# Exploring an antibody's interface with a bacterial regulator

The starting design is an antibody Fv modelled against a putative transcriptional regulator from bacteria, where it sits across a patch of helices and loops.

Target sequence: MNHPKGRWRAEMPKRRDTVEQDNDDKPVAAERLIFAKNFRKARIAAKLSQRDVRDKTGFAQSWVSEIETGKMAITIDNMAKLAHCVDVPLWQLLVPS

Starting heavy (VH) and light (VL) chains: VH: EVQLQQSGPELVKPGASVKMSCKASGYTSEFNSDHWVKQKPGQGLEWIGYILPGYGIIKYNEKFKGKATLTSDKSSSTAYMELSSLTSEDSAVYYCARTWSLKYWGQGTLVTVSA VL: DIVMTQSPATLSVTPGDRVSLSCRASQSVSDYLHWYRQKSHESPRLLIKYATTRLSGIPSRFSGSGSGSDFTLSINSVEPEDVGVYYCQNSFSFTFTFGSGTKLEIK

Predicted starting complex, target first:
């Protein structure tokens, strides 16, 4: 199931994994960037450092930092855990400002 | 530290309306939710509704639709609740509370409806 | 609406006892369940948010457990200042609901 080889000719499509992964050719979902920005704002408003988030959730401080930049993929379940930490419902963190 | 200061007690006649306030100090957030809770003397807690001032979203417990009206003034960090067409069943302490888990509570406003 | 059922209605204990307060939801609320204590003539105070997260300033003798529809607040060594009414509350649906409360008394 792996197939395009060379532009079009016969290297159609070396197959994609069933698990979604980031790659250079795909845009990042707007919701990732919206969440990243909103979570950072909500964390600061709650007067929590990234280390406070680590202490409350078990997520590494460096991972929290990467999530807040919007450059790292995050699962919906982990978004919910971060939302609980700042006491804001997840749906609210997904609303564009 | 966030603190919620509610307006003072009200003694009102049946059929009247009352508007109470809840002023927050300390810190504000565009993600804030202002909740209102009723407690009749010697009884449990009953959620009335919330307002999300940053989003202009209001949600009511169906039991309180038409009874309670929630508003806010973002510039003063003050939430308001108006109760209309008062009856003796509206005699209670009314709390405001902040954030989704009701982390911060005001001291309560006693409303007494008496003929 | 999601009905929150608390038991027992009243719990009379001796200081130092370990106690468990039950809260059951009529349908799953995931972990959107919070615990409050209200002392006489005071506002409620949040103890545990999202089923298990103890708030800063709440003594470590308090803990929350459960998810879905069955939740427990535990106090591993009751102190006299723990007297009050304990409420659970769900924030899962768009209509928040409180349980009827458990009154904790000292014998």
């Amino acid at each position: 199931m792996n197939h395009p080889k060379g532009r079009w000719r016969a290297e159609m499509p070396k197959r994609r994994d069933t698990v979604e992964q980031d790659n250079d050719d795909k845009p990042v979902a707007a919701e990732r960037l919206i969440f990243a920005k909103n979570f950072r704002k909500a964390r600061i408003a709650a007067k929590l450092s990234q280390r406070d988030v680590r202490d409350k959730t078990g997520f590494a401080q460096s991972w929290v930092s990467e999530i807040e930049t919007g450059k790292m993929a995050i699962t919906i379940d982990n978004m919910a855990k971060l939302a609980h930490c700042v006491d804001v419902p997840l749906w609210q963190l997904l609303v564009p400002s | 530290e966030v603190q919620l200061q509610q307006s003072g007690p009200e003694l009102v006649k049946p059929g009247a309306s009352v508007k109470m306030s809840c002023k927050a100090s300390g810190y504000t957030s565009e993600f804030n939710s202002d909740h209102w809770v009723k407690q009749k003397p010697g009884q449990g807690l009953e959620w009335i509704g919330y307002i999300l001032p940053g989003y202009g979203i209001i949600k009511y417990n169906e039991k309180f639709k038409g009874k309670a009206t929630l508003t806010s003034d973002k510039s003063s960090s003050t939430a308001y609740m108006e109760l209309s067409s008062l009856t003796s069943e509206d005699s209670a302490v009314y709390y405001c509370a902040r954030t989704w888990s009701l982390k911060y509570w005001g001291q309560g406003t006693l409303v007494t409806v008496s003929a | 609406d999601i009905v929150m059922t608390q038991s027992p209605a009243t719990l009379s204990v001796t200081p130092g006892d370990r106690v468990s307060l039950s809260c059951r939801a009529s349908q799953s609320v995931s972990d959107y369940l919070h615990w409050y204590r209200q002392k006489s003539h005071e506002s409620p105070r949040l103890l545990i948010k999202y089923a298990t997260t103890r708030l800063s300033g709440i003594p470590s003798r308090f803990s929350g457990s459960g998810s879905g529809s069955d939740f427990t607040l535990s106090i591993n060594s009751v102190e006299p200042e723990d007297v009050g009414v304990y409420y659970c509350q769900n924030s899962f649906s768009f209509t928040f609901t409180f349980g009827s409360g458990t009154k904790l008394e000292i014998k």

Numbering runs sequentially along each chain, without an antibody numbering scheme. Every structure and effect described here is a computed prediction rather than a measurement.

In CDR-H1, heavy F31 nestles among target N38, K41, A42, V88, Q92 and L93. Heavy E30 forms a salt bridge with target K41, and heavy Y27 lies against target A45 and K47. CDR-H2 covers target W91, Q92 and V95. In CDR-H3, heavy T99, W100 and S101 hydrogen-bond to target D87. So does light Y50, which joins light Y32 against target H84.

Each mutant is built on and compared with the reference, meaning the best design so far.

## Heavy S101K / light Y50R

Q: How does heavy S101K / light Y50R change predicted affinity for the target?

A: It probably lowers it sharply. Heavy S101 and light Y50 both hydrogen-bond to target D87 in the reference. Positive charges might seem suited to an aspartate, but the mutant cannot be placed reliably on the target. The long, flexible side chains may fit this site poorly.

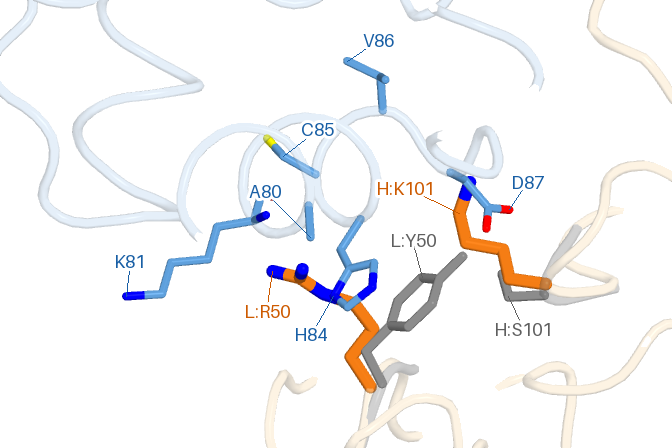
Heavy S101K / light Y50R is overlaid on the reference pose near target H84 and D87, with old side chains gray, new ones orange and target residues blue. Dashes in these pictures mark polar contacts in a single prediction; some don't hold up in repeat predictions, and the text doesn't count them.

## Heavy S29R/F31Y

Q: If heavy S29R/F31Y were the only difference from the reference, would binding remain the same?

A: No, it is predicted to fall steeply. Heavy S29 only grazes target A45, whereas heavy F31 is closely surrounded. No dependable pose emerges for the mutant. Tyrosine's hydroxyl may be unwelcome in that partly nonpolar pocket, though the arginine could also be responsible.

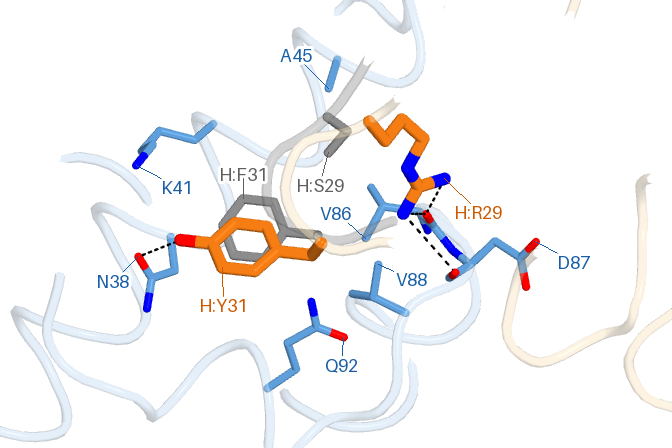
Heavy S29R/F31Y is shown with target N38, K41, A45, V88 and Q92.

## Heavy Y55S / light Y32S

Q: Would heavy Y55S / light Y32S be a gain or a loss for binding?

A: A predicted gain, and this mutant becomes the reference. Heavy Y55 in CDR-H2 meets target Q92 and V95, and light Y32 in CDR-L1 meets target H84, but neither serine holds a lasting contact. Hydrogen bonds from light K49 to target C85 and from light Y50 to target D87 also disappear. These lost contacts do not explain the improvement.

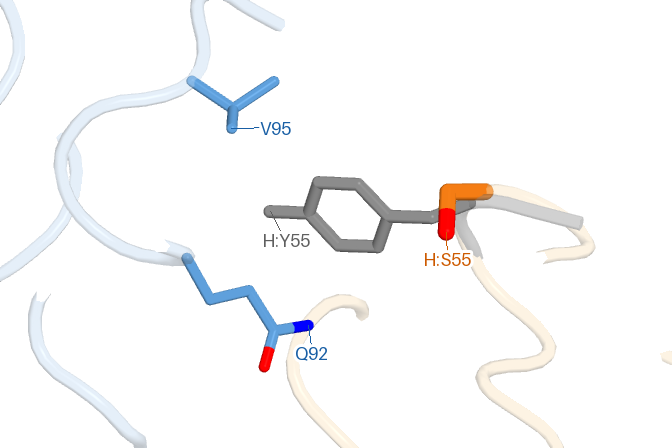
Heavy Y55S is shown beside target Q92 and V95.

## Heavy E30D/F31L

Q: Is heavy E30D/F31L predicted to give tighter binding, and so worth synthesizing?

A: No, it is predicted to bind worse. The shorter aspartate loses the salt bridge to target K41. Leucine keeps most of the phenylalanine's packing but misses target L93. Light K49 regains its bond to the target C85 backbone, which apparently cannot offset the reduced reach in CDR-H1.

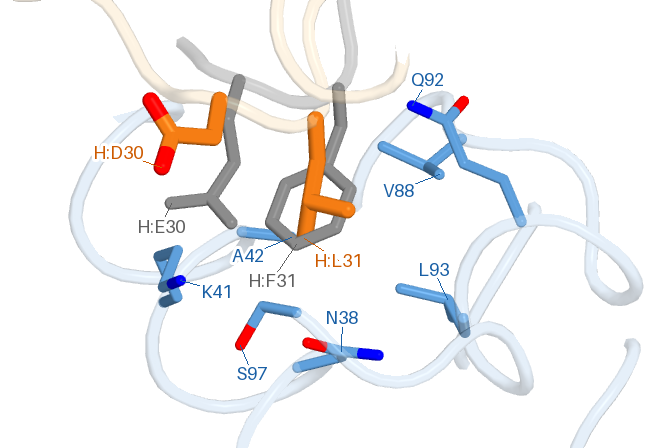
Heavy E30D/F31L appears among target N38, K41, V88, Q92 and L93.

## Heavy G26E/E30Q

Q: How does heavy G26E/E30Q change modelled affinity?

A: It probably leaves it unchanged, so the reference stays. Heavy G26 in CDR-H1 only brushes target K47, while glutamate forms a salt bridge there. Meanwhile, neutral heavy Q30 gives up the bridge to target K41. The two effects may cancel, or both may be small.

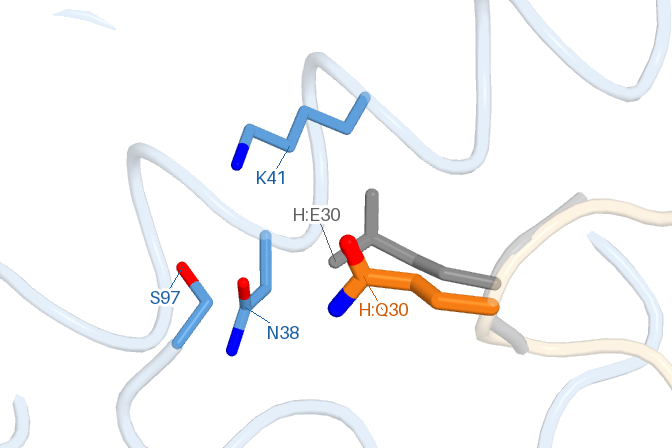
Heavy E30Q is shown near target N38, K41 and S97.

## Heavy T99Y / light S56K

Q: With heavy T99Y / light S56K as the only difference, would binding stay the same?

A: No, it is expected to decrease. The tyrosine rests against target D87 without threonine's hydrogen bond, and heavy W100 and S101 lose their backbone bonds to that aspartate. Heavy K103 and light K49 gain salt bridges to it, but the bulky ring may distort CDR-H3. In CDR-L2, light S56K loses a faint contact with target K56, possibly through charge repulsion.

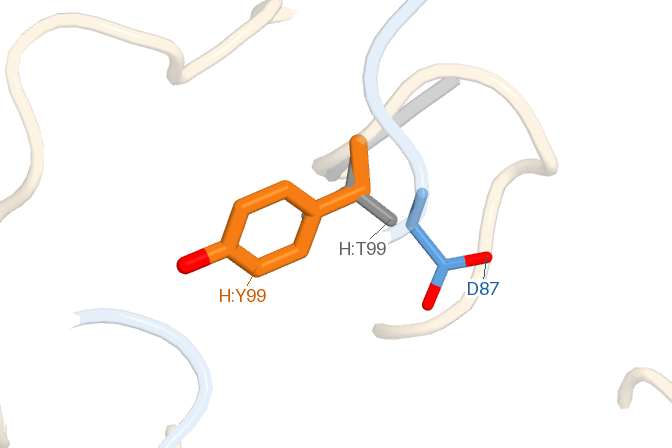
Heavy T99Y is shown against target D87.

## Heavy F31T / light Y50H

Q: Would heavy F31T / light Y50H be a gain or a loss?

A: A large predicted loss, with no trustworthy bound arrangement. Threonine is probably too small to fill heavy F31's space beside target A42, V88 and L93. Histidine also offers target H84 a smaller ring than light Y50 does. Either replacement could account for the drop.

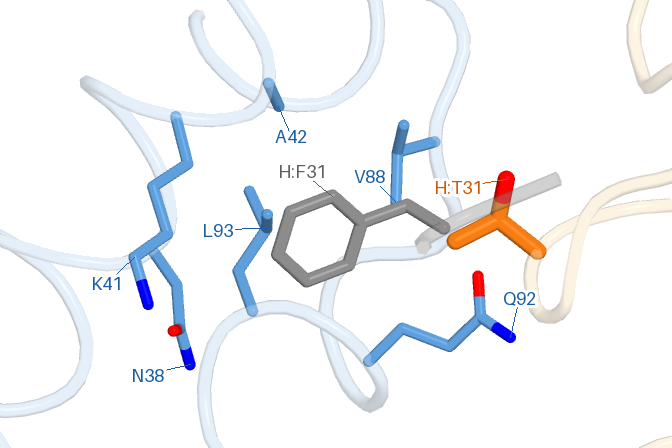
Heavy F31T appears among target N38, K41, A42, V88, Q92 and L93.

## Heavy G26W/S101N

Q: Is heavy G26W/S101N expected to give the tighter binding that would justify making it?

A: Probably not; predicted binding looks unchanged. The tryptophan finds no stable partner where glycine skims target K47. Asparagine trades serine's hydrogen bonds to target D87 for packing, and heavy T99 and W100 lose bonds there too. A new salt bridge from light K49 to target D87 may compensate.

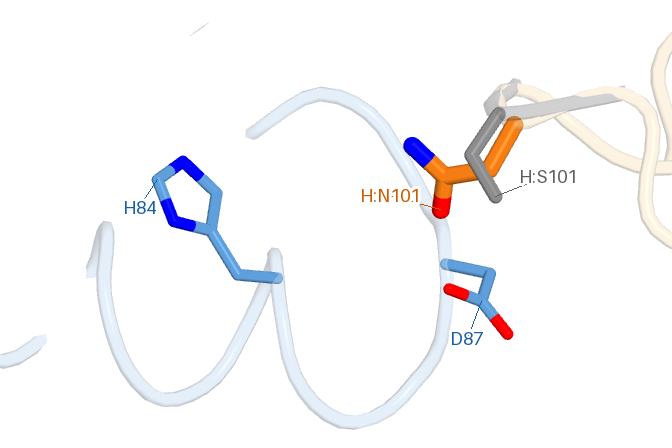
Heavy S101N is shown with target H84 and D87.

## Heavy F31S/W100V

Q: What does heavy F31S/W100V do to computed affinity?

A: It probably lowers it greatly. The replacements remove one aromatic side chain from the pocket around target V88 and another from target D87 and P89. The mutant's placement is uncertain, plausibly because serine and valine offer so much less surface to bury.

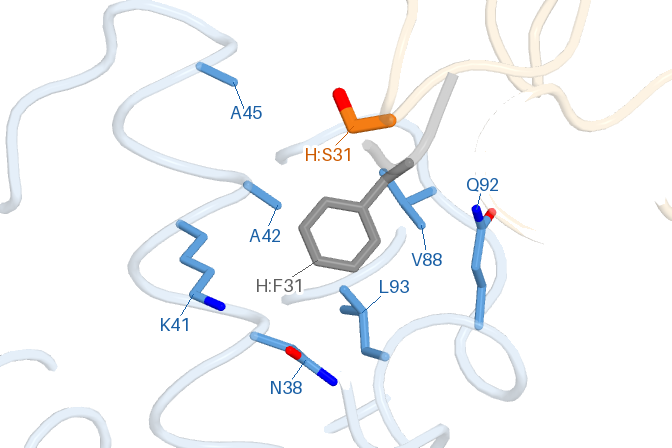
Heavy F31S is overlaid on the reference pose among target N38, K41, A42, V88 and L93.

## Light Y50S/S56D

Q: If only light Y50S/S56D changed, would binding hold steady?

A: No, modelled binding drops sharply. Serine loses the tyrosine's packing against target H84. Light D56, like the serine it replaces, merely grazes target K56 despite their opposite charges. The missing ring is the likelier cause, although it is not tested alone.

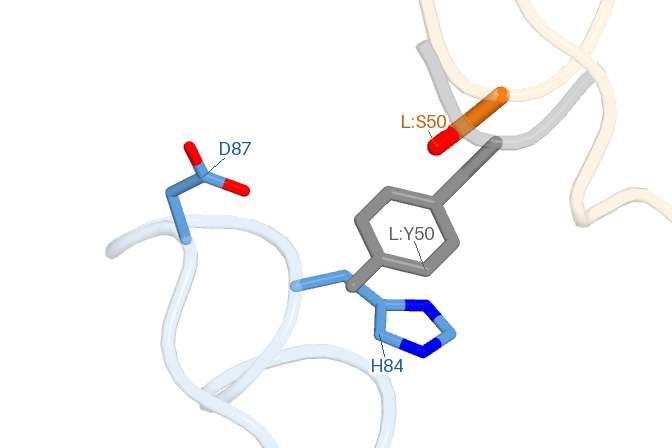
Light Y50S is shown near target H84 and D87.

## Heavy F31L/I57Q

Q: Is heavy F31L/I57Q a gain or a loss for binding?

A: A predicted loss. Leucine again occupies the pocket without reaching target L93, while heavy position 57 in CDR-H2 stays in marginal contact with target W91. Both mutants containing heavy F31L fall behind, suggesting that the pocket favors the full phenyl ring.

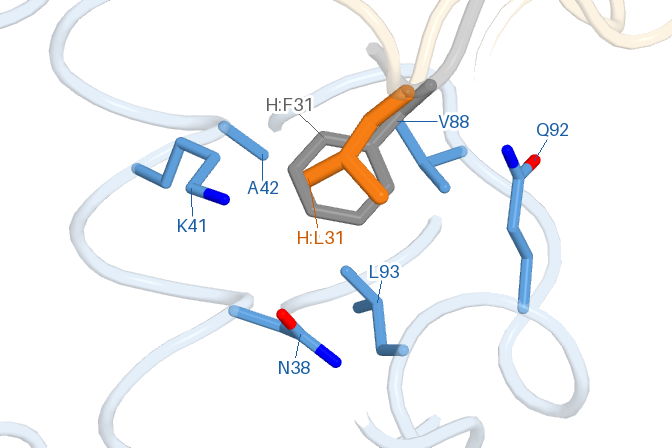
Heavy F31L appears among target N38, K41, A42, V88, Q92 and L93.

## Heavy G26S / light S56Q

Q: Judging by its predicted binding, is heavy G26S / light S56Q worth synthesizing?

A: Probably not; computed binding is about the same. Heavy G26 and light S56 have only glancing contacts with target K47 and K56, respectively, and neither replacement engages the target consistently. These edge positions seem to contribute little.

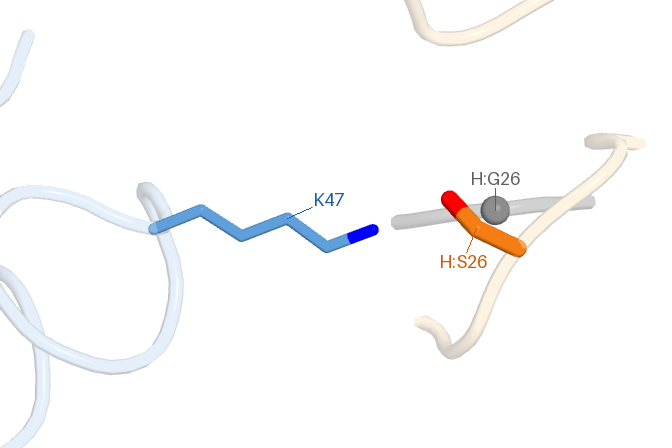
Heavy G26S is shown near target K47.

## Heavy Y27F / light Y50R

Q: How does heavy Y27F / light Y50R change predicted affinity?

A: It probably lowers it a great deal. Phenylalanine loses a slight contact with target A45, although heavy T28 gains a bond to that residue's backbone. Arginine still lies against target H84, but heavy W100 loses a backbone bond to target D87. Touching the histidine appears insufficient, and tyrosine's shape may help seat CDR-H3.

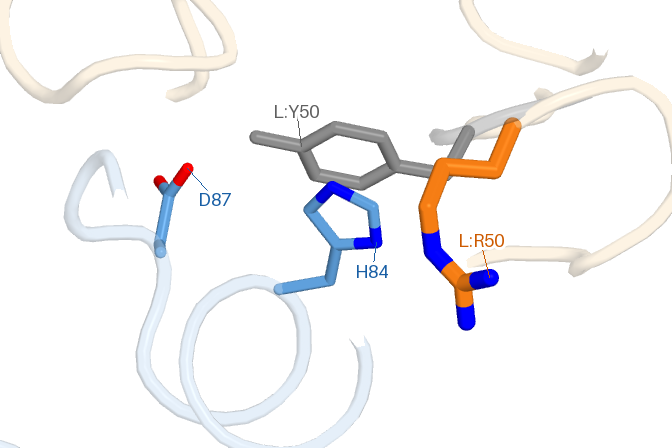
Light Y50R is shown beside target H84 and D87.

## Heavy F31S / light Y50L

Q: Would binding remain the same with just heavy F31S / light Y50L?

A: No, a large decrease is predicted, and no convincing pose is found. Serine would leave much of heavy F31's pocket empty. Leucine is nonpolar but lacks the flat face that light Y50 can offer target H84, so both replacements may contribute.

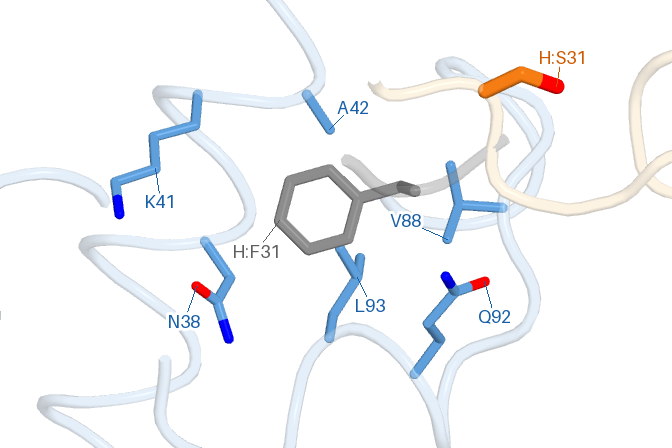
Heavy F31S is laid onto the reference pose with target N38, K41, A42, V88, Q92 and L93.

## Heavy K103Q / light F94S

Q: Would heavy K103Q / light F94S be a gain or a loss?

A: An expected gain, and both replacements join the reference. In CDR-H3, glutamine just brushes target D87, as the lysine does. In CDR-L3, serine gives up the phenylalanine's packing against target W91. The contacts offer no clear reason for the benefit.

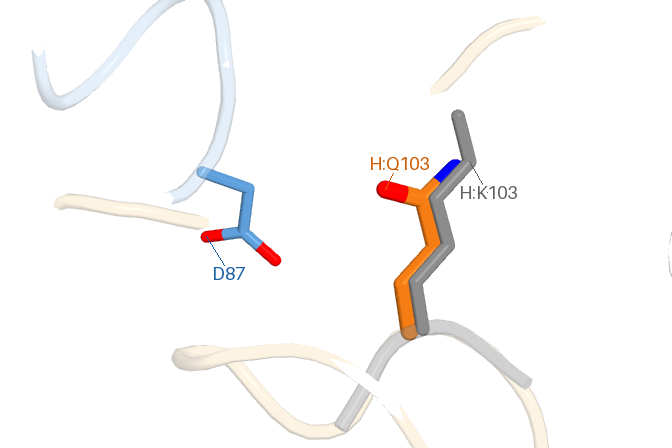
Heavy K103Q is shown near target D87.

## Heavy S101G / light Y50N

Q: Is heavy S101G / light Y50N expected to give tighter binding, making it worth synthesizing?

A: No, it is predicted to bind far worse. Glycine keeps the backbone bond to target D87 but lacks serine's bonding hydroxyl, while asparagine still meets target H84. Heavy T99 loses its packing against target D87, and heavy W100 loses its backbone bonds there, suggesting that the whole loop loosens.

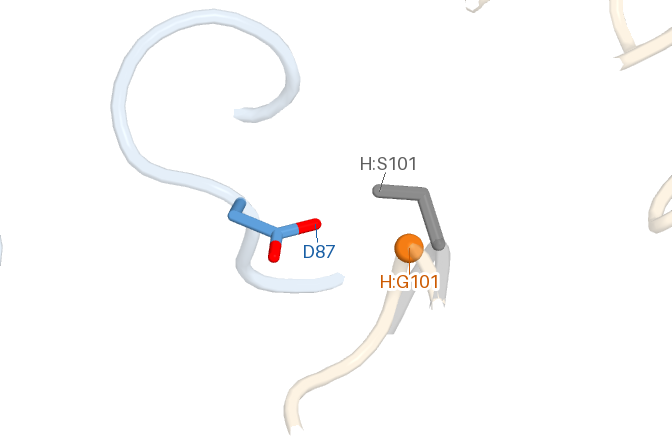
Heavy S101G is shown beside target D87.

## Light D31Q/K49N

Q: How does light D31Q/K49N change modelled affinity?

A: It probably raises it, making this the new reference. In CDR-L1, glutamine drops a faint contact with target H84. The framework replacement, light K49N, removes a hydrogen bond to that histidine's backbone and only grazes target D87. Neighboring light Y50 now presses against target D87 and hydrogen-bonds to it, although heavy W100 loses a backbone-to-backbone bond there. The shorter asparagine may give the tyrosine room to settle, but neither replacement is tested separately.

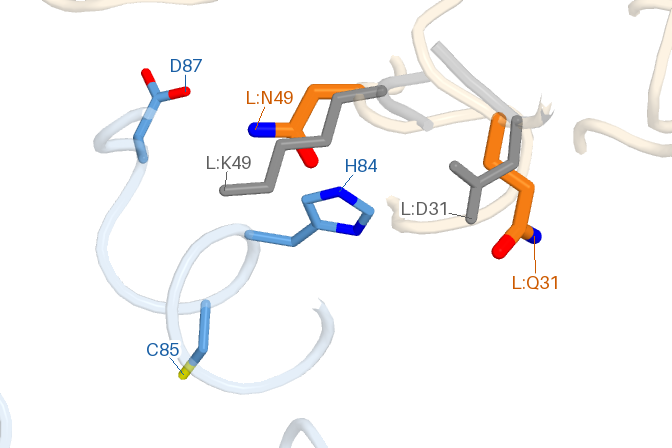
Light D31Q/K49N is shown with target H84, C85 and D87.

## What this target wants from a binder

The best design overall carries heavy Y55S/K103Q and light D31Q/Y32S/K49N/F94S. Its interface is modelled with confidence, and its predicted binding is far better than the starting design's.

Final sequences: VH: EVQLQQSGPELVKPGASVKMSCKASGYTSEFNSDHWVKQKPGQGLEWIGYILPGSGIIKYNEKFKGKATLTSDKSSSTAYMELSSLTSEDSAVYYCARTWSLQYWGQGTLVTVSA VL: DIVMTQSPATLSVTPGDRVSLSCRASQSVSQSLHWYRQKSHESPRLLINYATTRLSGIPSRFSGSGSGSDFTLSINSVEPEDVGVYYCQNSFSSTFTFGSGTKLEIK

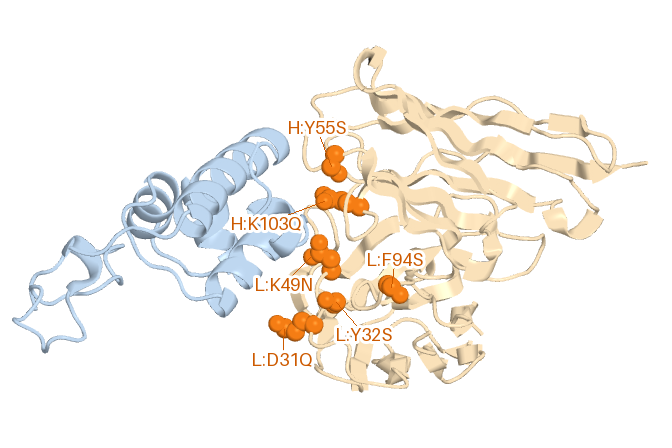
The final complex shows the target in pale blue and the binder in pale orange, with side chains that differ from the start as orange spheres.

The predictions favor phenylalanine at heavy 31, filling the pocket formed by target N38, K41, A42, V88 and L93. Mutants with leucine there fare worse, and those with serine, threonine or tyrosine fare far worse. The predictions also favor tyrosine at light 50, whose ring meets target H84 and whose hydroxyl can bond to target D87. Every mutant replacing it falls far behind. Both preferences are inferred from paired replacements.

Around target D87, the favored arrangement is heavy T99, W100 and S101: small hydroxyl side chains and backbone hydrogen bonds, with the tryptophan covering target P89. Asparagine at heavy 101 is tolerated in one pairing, but mutants placing lysine there or tyrosine at heavy 99 lose ground. Heavy E30 reaches target K41, heavy Y27 rests on target A45, and nonpolar heavy L52 and I57 cover target W91.

Elsewhere, more contact is not necessarily better. The predicted gains come from pairs that replace outlying aromatics with serine or charged residues with neutral amides, while mutants at heavy 26 make little difference. The predictions thus favor adjusting the rim while preserving heavy F31 and light Y50, and avoiding extra bulk or positive charge directly against target D87.